Biochemist: The target is a NUDIX hydrolase from Actinomycetota: MTIGDPSWFETHASRVVHAGYSTVRIDTVGLPGGGRMEREVVEHDDAVAIVPVTDDGDVLLLRQYRQPLGGYILEVPAGTLDVDGEEPEACGRRELREEIQHEASSWTWLTTFHNSAGWSTERTHVYLATGLRVSQMPEGFEPEAEEADMEVVALPFAAAREMVGDGTLTDAKSVIGILLAEPHVI

The starting design is a 70-residue minibinder: MTEEEKRKARYKKKYEKALANMIRSSEEEMEAIRNGPGGGSADAKRRVKRVEEMLERFKRVMNRPIEALS

Predicted structure:
């Protein structure tokens, strides 16, 4: 079969090479002026991240195990948008209850960003959550895997903000969320 | 004590607790890496160094006076 001269960067074929939590595929893509390339694409559900700020001005972080690091990293609470039909803010509310047993009376969308557009479809929707109160863990919820070994770390927002600037906090959604939350909480 | 002195003491106690917990957890993590499979490997040493550097930065910020964190 002859590959025609399609519009720029037309996908000619896709082959799934792994299907698990994420789907990994190899796309064959046409190039301007002819020819083609192959690109590995990781399909992943979007994520929702929450910057939870208490009335006392503390941000609540989690000490989260991450297998790619083989260790722990400080992160804002977050979860996968993997419930059919669930909107990002509703996902954020559910994840906040599940991970740190809080509810929030005020939710502000801060941004949506592509995590790694060079190789993954994942986006992260980031919210500021304020007016926090403690809530009970949802009935029937059981922490699994990495969630079963999380610690909540409460820091003054100003300290967390400084930790973004000096490289103590290195998780992308946490860096972005703290930077964008600052005008709303300072 | 004045109300401001009470407020500073409460914040100091909270920050000291958060710092102590981070130190304990980080030290436990580093020990687990060193004692685990491949604990002498270049990969394990890089992972330990990452934790050490994060902890040093965390300590630097959390040991500042509260007024300086504005």
């Amino acid at each position: 079969m002859t590959i025609g001269d399609p519009s720029w960067f037309e996908t000619h074929a896709s082959r799934v090479v792994h299907a698990g939590y994420s789907t990994v595929r190899i796309d064959t893509v046409g190039l301007p002026g002819g020819g083609r390339m192959e690109r590995e694409v990781v399909e992943h559900d979007d994520a929702v991240a929450i910057v939870p700020v208490t009335d006392d001005g503390d941000v609540l972080l989690l000490r989260q195990y991450r297998q790619p690091l083989g260790g722990y990293i400080l992160e804002v609470p977050a979860g996968t948008l993997d419930v059919d039909g669930e909107e990002p803010e509703a996902c954020g509310r559910r994840e906040l209850r599940e991970e740190i047993q809080h509810e929030a009376s005020s939710w502000t969308w801060l941004t949506t960003f592509h995590n790694s557009a060079g190789w993954s479809t994942e986006r992260t929707h980031v919210y500021l959550a304020t007016g926090l109160r403690v809530s009970q863990m949802p009935e029937g919820f059981e922490p699994e895997a990495e969630e079963a070994d999380m610690e909540v770390v409460a820091l003054p927002f100003a300290a967390a903000r400084e930790m973004v600037g000096d490289g103590t906090l290195t998780d992308a959604k946490s860096v972005i969320g703290i930077l964008l939350a600052e005008p709303h909480v300072i | 004590m004045t109300e401001e002195e009470k407020r500073k003491a409460r914040y100091k106690k909270k920050y000291e607790k958060a710092l102590a917990n981070m130190i304990r957890s980080s030290e436990e993590e580093m020990e687990a890496i060193r004692n685990g499979p491949g604990g002498g490997s270049a990969d394990a040493k890089r992972r330990v160094k990452r934790v050490e550097e994060m902890l040093e930065r965390f300590k630097r910020v959390m040991n500042r006076p509260i007024e300086a964190l504005s």

How does it sit?

Structural biologist: All structures and binding outcomes here are predicted, not measured. The binder's helix 1 lies along target strands, with Met22 against the target's Leu74 and Val153. Helix 2 covers a hydrophobic patch around the target's Leu155 and Met163. Salt bridges join binder Lys14, Glu29 and Arg64 to target Asp58, Arg63 and Glu162, respectively.

Biochemist: The first candidate carries A18V, in helix 1, where alanine grazes the target's Ala154. What happens?

Structural biologist: It outperforms the start in silico and becomes the baseline. Valine lightly touches the target's Val153, Ala154 and Leu155, probably filling spare room beside that strand.

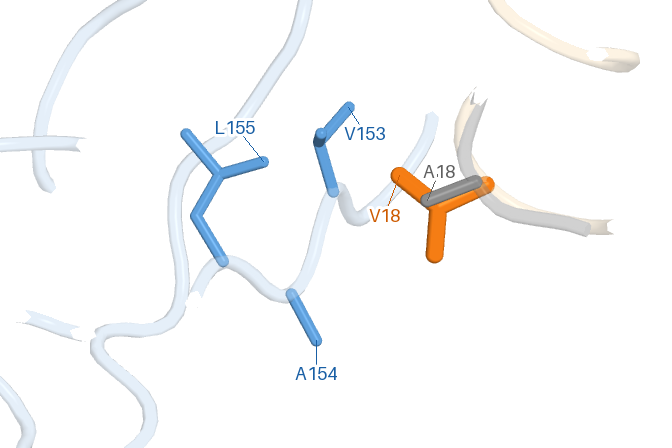
A18V beside target Val153, Ala154 and Leu155, with the old side chain gray, the new one orange and target residues blue. Throughout, dashed lines are the polar contacts of just the one model drawn; a bond that most other predictions lack is treated as absent in the text.

Biochemist: What about S26P with V61A? Ser26 brushes the target's Arg63, and Val61, in helix 2, rests on its Ala159, Glu162 and Met163.

Structural biologist: A large predicted loss, with no reliable pose. Proline may disrupt helix 1 and alanine may leave a gap, but their effects can't be separated.

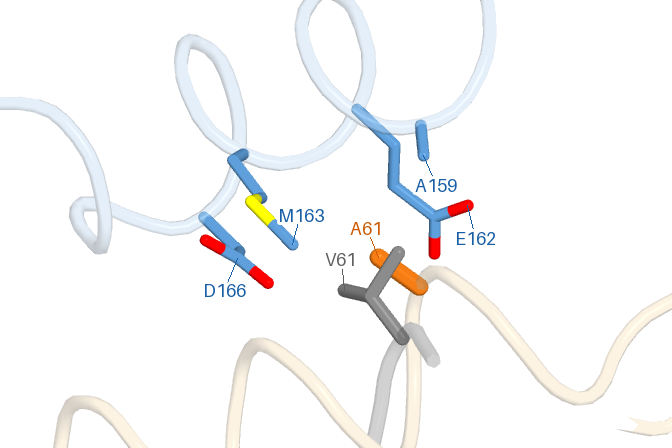
V61A, laid onto the earlier pose, near target Ala159, Glu162, Met163 and Asp166.

Biochemist: And M62F? That methionine lies against the target's Leu155 and Met163.

Structural biologist: It is predicted to weaken binding. Phenylalanine keeps Leu155 but loses Met163, and binder Arg57 stops packing against target Asp166. A rigid ring probably fits less well than a flexible chain.

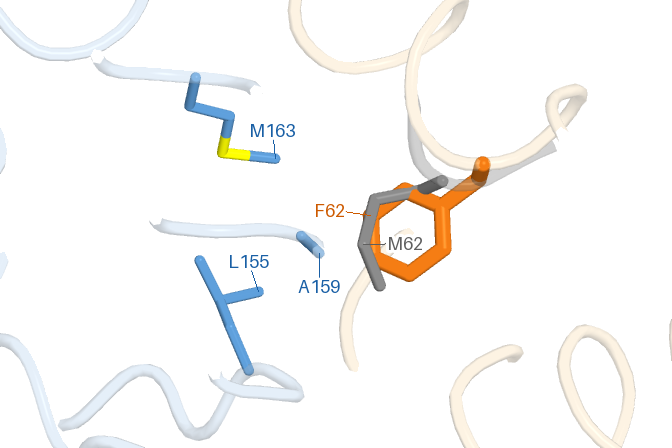
M62F with target Leu155, Ala159 and Met163.

Biochemist: Next, R57L with F58W. Arg57 lies against the target's Asp166 and Gly167, and Phe58 against its Leu74, Leu155, Met163 and Thr168.

Structural biologist: The pair is predicted to be severely damaging, and no trustworthy pose emerges. Tryptophan may crowd the patch, or leucine may suit the polar loop poorly.

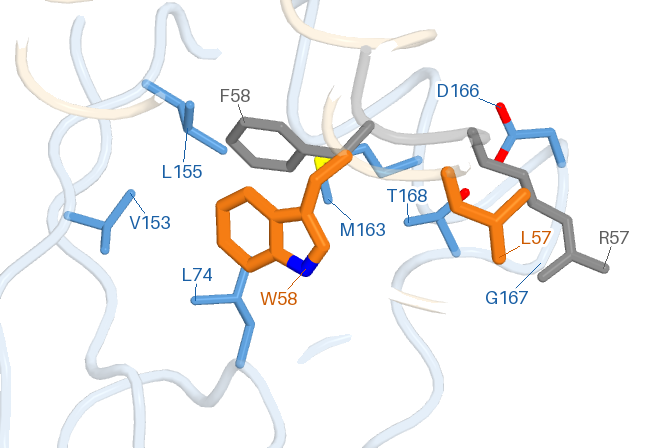
R57L and F58W near target Leu74, Leu155, Met163 and Asp166 to Thr168.

Biochemist: What does F58E do, alone, on that same patch?

Structural biologist: It underperforms the baseline in silico. The binder adopts a different pose, with Glu58 forming a salt bridge to target Arg63. Burying a charge among hydrophobic side chains is costly, which likely explains the move.

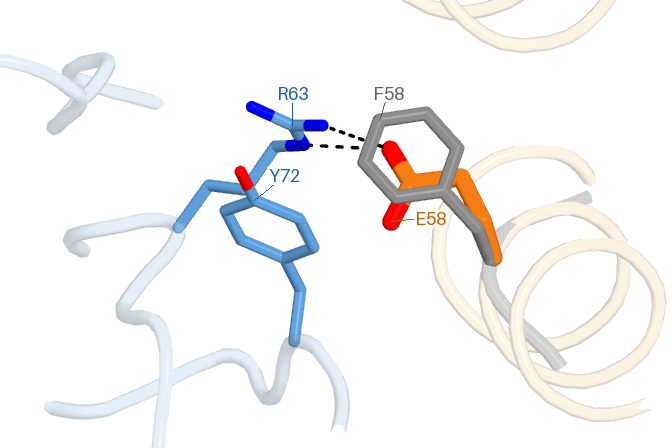
F58E near target Arg63 and Tyr72, with the old binder laid onto the new pose.

Biochemist: Suppose F58H goes there, together with L69V? The binder's Leu69 leans on target Ala159.

Structural biologist: That candidate is far inferior by the score and has no dependable pose. Histidine may be too polar for the patch, although the valine could contribute.

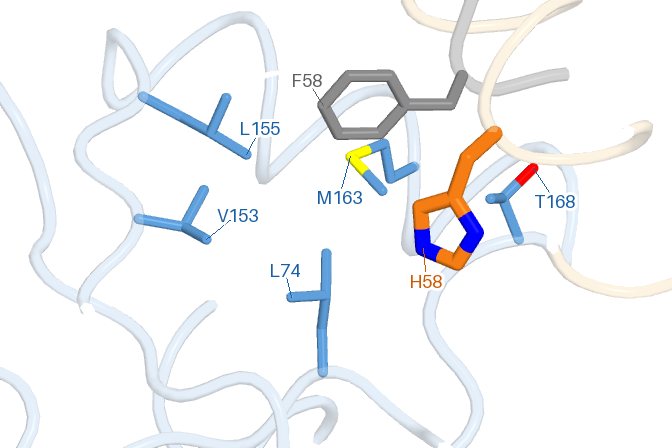
F58H with target Leu74, Val153, Leu155, Met163 and Thr168.

Biochemist: Now S25A and R64K. Ser25 hydrogen-bonds to the target's Glu151 and, through backbone, to its Arg63. Arg64 pairs with target Glu162.

Structural biologist: A predicted gain, so both swaps join the baseline. Ala25 gives up Glu151 but keeps Arg63, while Lys64 retains the salt bridge and packs against Glu162. Binder Phe58 reaches target Val153, and binder Met62 and Pro65 reach target Pro156, though binder Leu69 loses its contact. Alanine's preference for helices or the closer packing may help; neither swap is isolated.

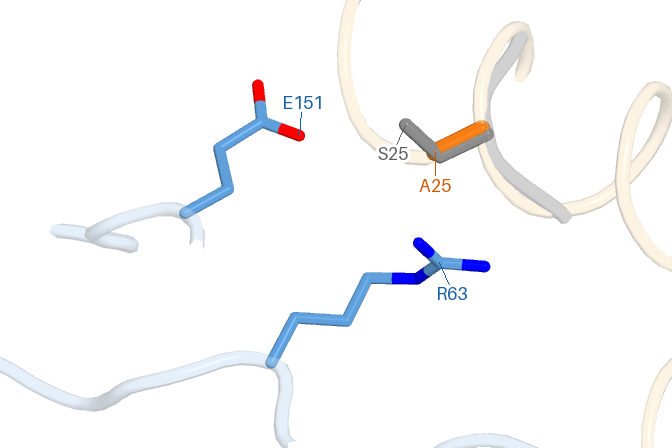
S25A with target Arg63 and Glu151.

Biochemist: How does V18K with F58H fare? Val18 skims the target's Val153 to Leu155, and Phe58 covers the hydrophobic patch.

Structural biologist: They are predicted to weaken binding greatly, leaving no credible pose. Both put polar groups against greasy surface. Histidine recurs with a similar result, making it a suspect, though it never appears alone.

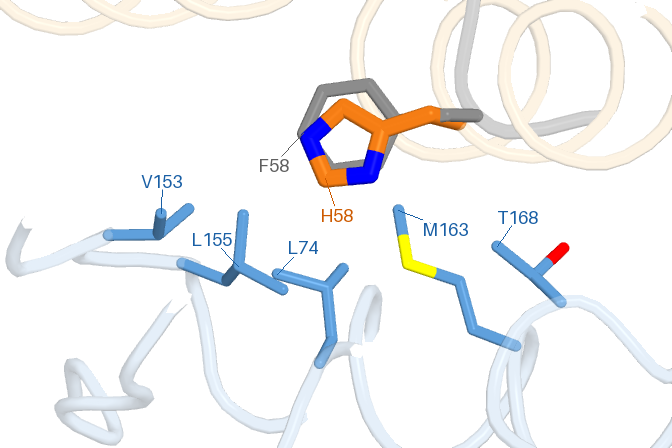
F58H, laid onto the earlier pose, near target Leu74, Val153, Leu155, Met163 and Thr168.

Biochemist: Then Y11N with K64E? Tyr11, in helix 1, hydrogen-bonds to and rests on target Asp56; Lys64 pairs with target Glu162.

Structural biologist: This candidate underperforms badly in silico. Asn11 makes no lasting contact, Glu64 puts a negative charge beside Glu162, and binder Met62 leaves target Pro156. Repulsion and the lost tyrosine contact are both plausible causes.

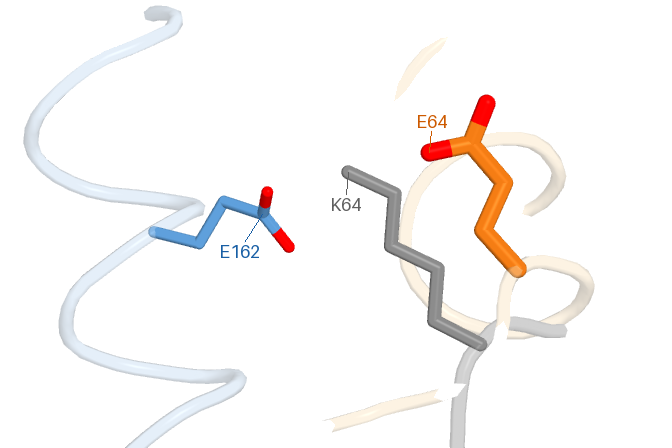
K64E beside target Glu162.

Biochemist: What of R47L? This helix 2 arginine lies on the target's Gly70 and hydrogen-bonds to its backbone.

Structural biologist: That single swap brings a large predicted loss. Leucine only brushes the target's Leu69 and Gly70 and cannot replace the hydrogen bond. Binder Arg50 also loses its bond to the target's Tyr72 backbone, and binder Arg60 its salt bridge to target Asp166. Arg47 probably anchors this end of the helix.

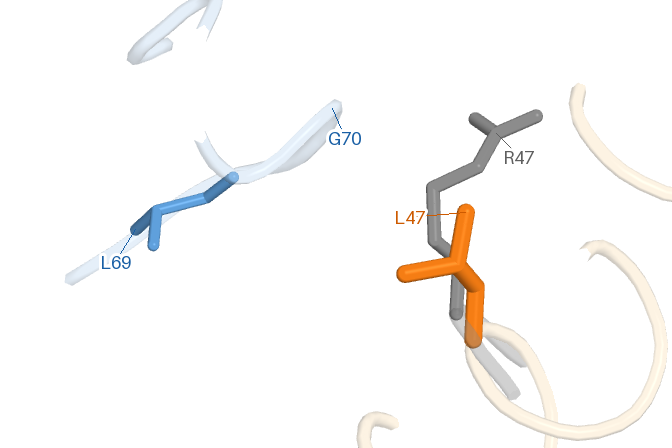
R47L with target Leu69 and Gly70.

Biochemist: Consider M54F with P65V, both in helix 2. Met54 touches target Thr168, and Pro65 touches target Pro156.

Structural biologist: Together they are predicted to be advantageous, and both are carried forward. Phe54 spans the target's Leu74 and Thr168, while Val65 keeps Pro156. Binder Arg57 gains a hydrogen bond to the target's Gly167 backbone, though some contacts with Asp166 and Val153 go. The ring plausibly extends the hydrophobic core, but valine may share the credit.

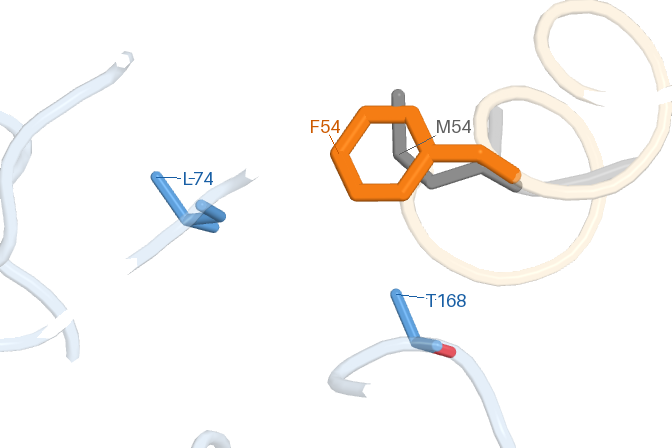
M54F with target Leu74 and Thr168.

Biochemist: And I33Q with F54A? Ile33 just reaches target Gly70, and Phe54 has those Leu74 and Thr168 contacts.

Structural biologist: By the score, that is far inferior. The pose changes, Gln33 has no stable partner, and Ala54 merely grazes the target's Leu69 to Gly71. Removing the ring likely hollows the interface, though glutamine may matter too.

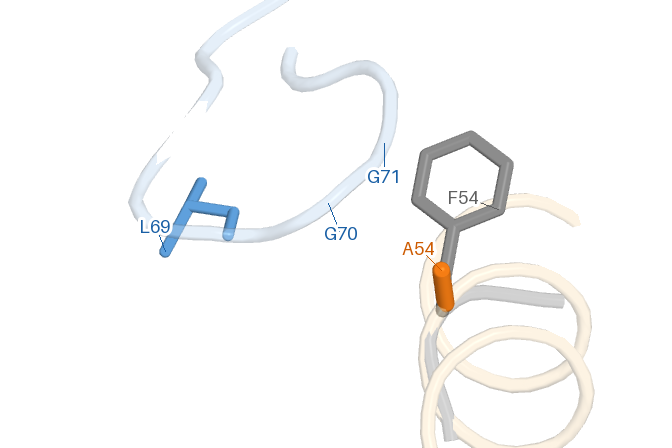
F54A near target Leu69, Gly70 and Gly71, with the old binder laid onto the new pose.

Biochemist: What about F54W at that spot, with Y15L? Tyr15 hydrogen-bonds to target Asp58 and packs against it and Pro156.

Structural biologist: The combination is predicted to be damaging. Trp54 keeps the ring's contacts and adds a hydrogen bond to the Thr168 backbone. Leu15 keeps only Pro156, and binder Tyr11 switches from target Asp56 to Asp58. Losing the hydroxyl may be responsible, or tryptophan's bulk.

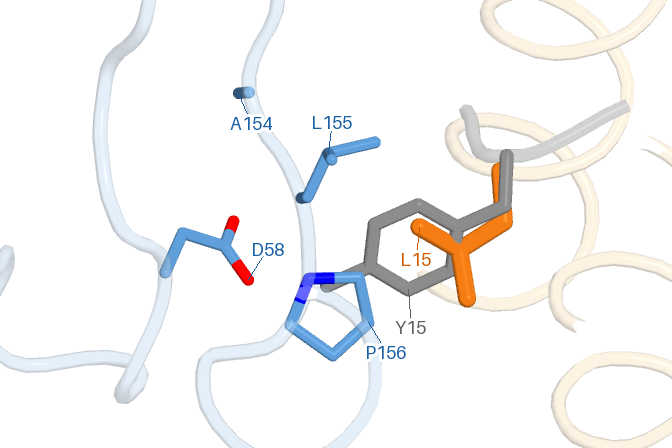
Y15L with target Asp58, Ala154, Leu155 and Pro156.

Biochemist: Next come R57K and F58Y. Arg57 bonds to the backbone of target Asp166 and Gly167 and touches Thr168; Phe58 sits on its patch.

Structural biologist: They are predicted to be tolerated, with no real change, so the baseline stays. Lys57 keeps only Thr168, and Tyr58 holds the patch except for Leu74. Preserving the charge and the six-membered ring seems sufficient.

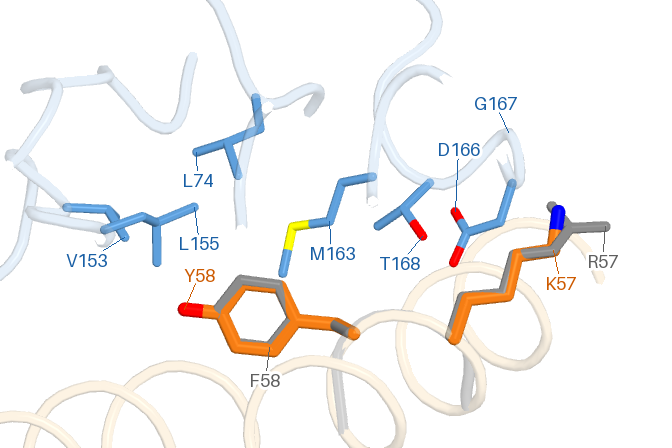
R57K and F58Y near target Leu74, Leu155, Met163 and Asp166 to Thr168.

Biochemist: And E5Q with L69N? Neither binder residue has a persistent target contact in the baseline.

Structural biologist: The candidate is about level by the score and isn't adopted. Neither new residue engages the target, which probably explains the indifference.

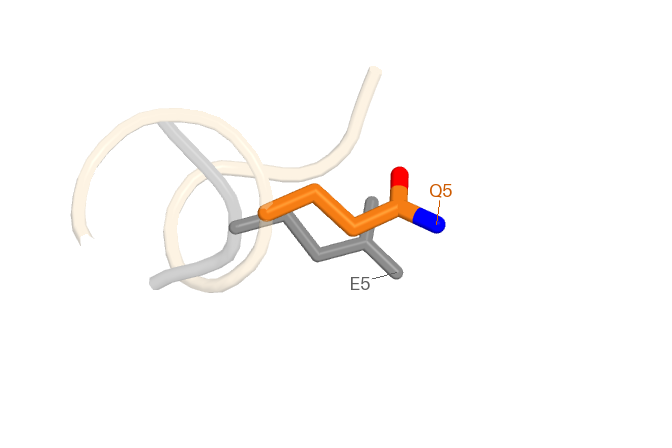
E5Q, with no target residue close enough to draw.

Biochemist: How about F58I with V61A? Phe58 covers the target's Leu74, Leu155, Met163 and Thr168, and Val61 its Ala159, Glu162 and Met163.

Structural biologist: A predicted loss. Each replacement touches only Met163, suggesting that these smaller side chains, although hydrophobic, leave the patch underfilled.

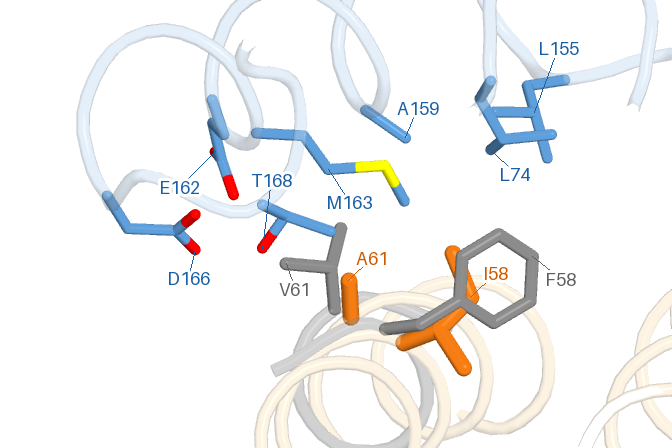
F58I and V61A near target Leu74, Leu155, Ala159, Glu162, Met163 and Thr168.

Biochemist: And V18D with K64I? Val18 sits lightly on the target's Val153 to Leu155, and Lys64 pairs with its Glu162.

Structural biologist: They are predicted to weaken binding sharply. Asp18 only skims Ala154, and Ile64 loses the target, although binder Arg60 now pairs with Glu162 and Asp166. A charge beside the hydrophobic strand and the missing lysine could each contribute.

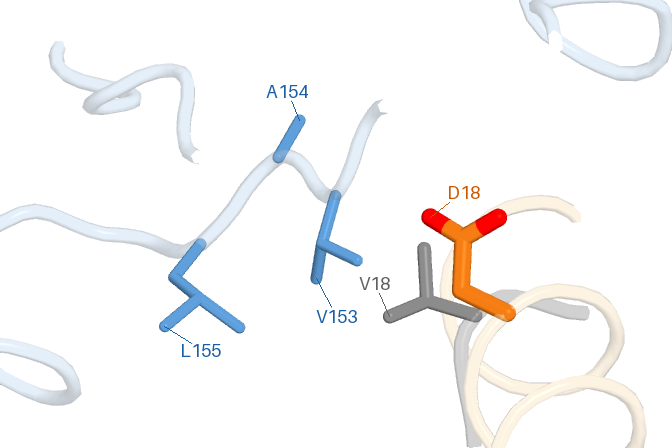
V18D with target Val153, Ala154 and Leu155.

Biochemist: Which design is best overall?

Structural biologist: The one carrying A18V, S25A, M54F, R64K and P65V: MTEEEKRKARYKKKYEKVLANMIRASEEEMEAIRNGPGGGSADAKRRVKRVEEFLERFKRVMNKVIEALS

It far outperforms the start in silico, and its interface is predicted with confidence.

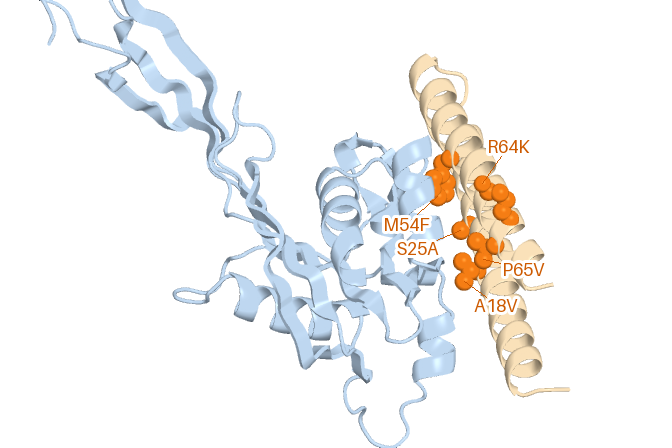
The final complex, target pale blue and binder pale orange, with side chains that differ from the start as orange spheres.

Biochemist: So what does this target want from a binder?

Structural biologist: The predictions favor a well-fitted hydrophobic core over the target's Leu74, Val153 to Pro156, Met163 and Thr168. On the binder, that means phenylalanine at 54, phenylalanine or possibly tyrosine at 58, methionine at 62, and valine at 18 and 61. Ala25 and Val65 belong to favorable pairs, while Met22 packs here but is never varied.

Around that core, they favor binder Arg47 on the target's Gly70 backbone, a positive residue at 64 facing Glu162, arginine or lysine at 57, and tyrosines at 11 and 15 beside the target's Asp56 and Asp58. Apart from Arg47, these polar preferences rest on paired swaps.

They disfavor charges or histidine in the core, smaller side chains at 54, 58 or 61, tryptophan at 54 or 58, proline within helix 1 and an acid facing Glu162, again mostly from pairs. The clearest warnings come from single swaps: glutamate at 58, phenylalanine at 62 and leucine at 47.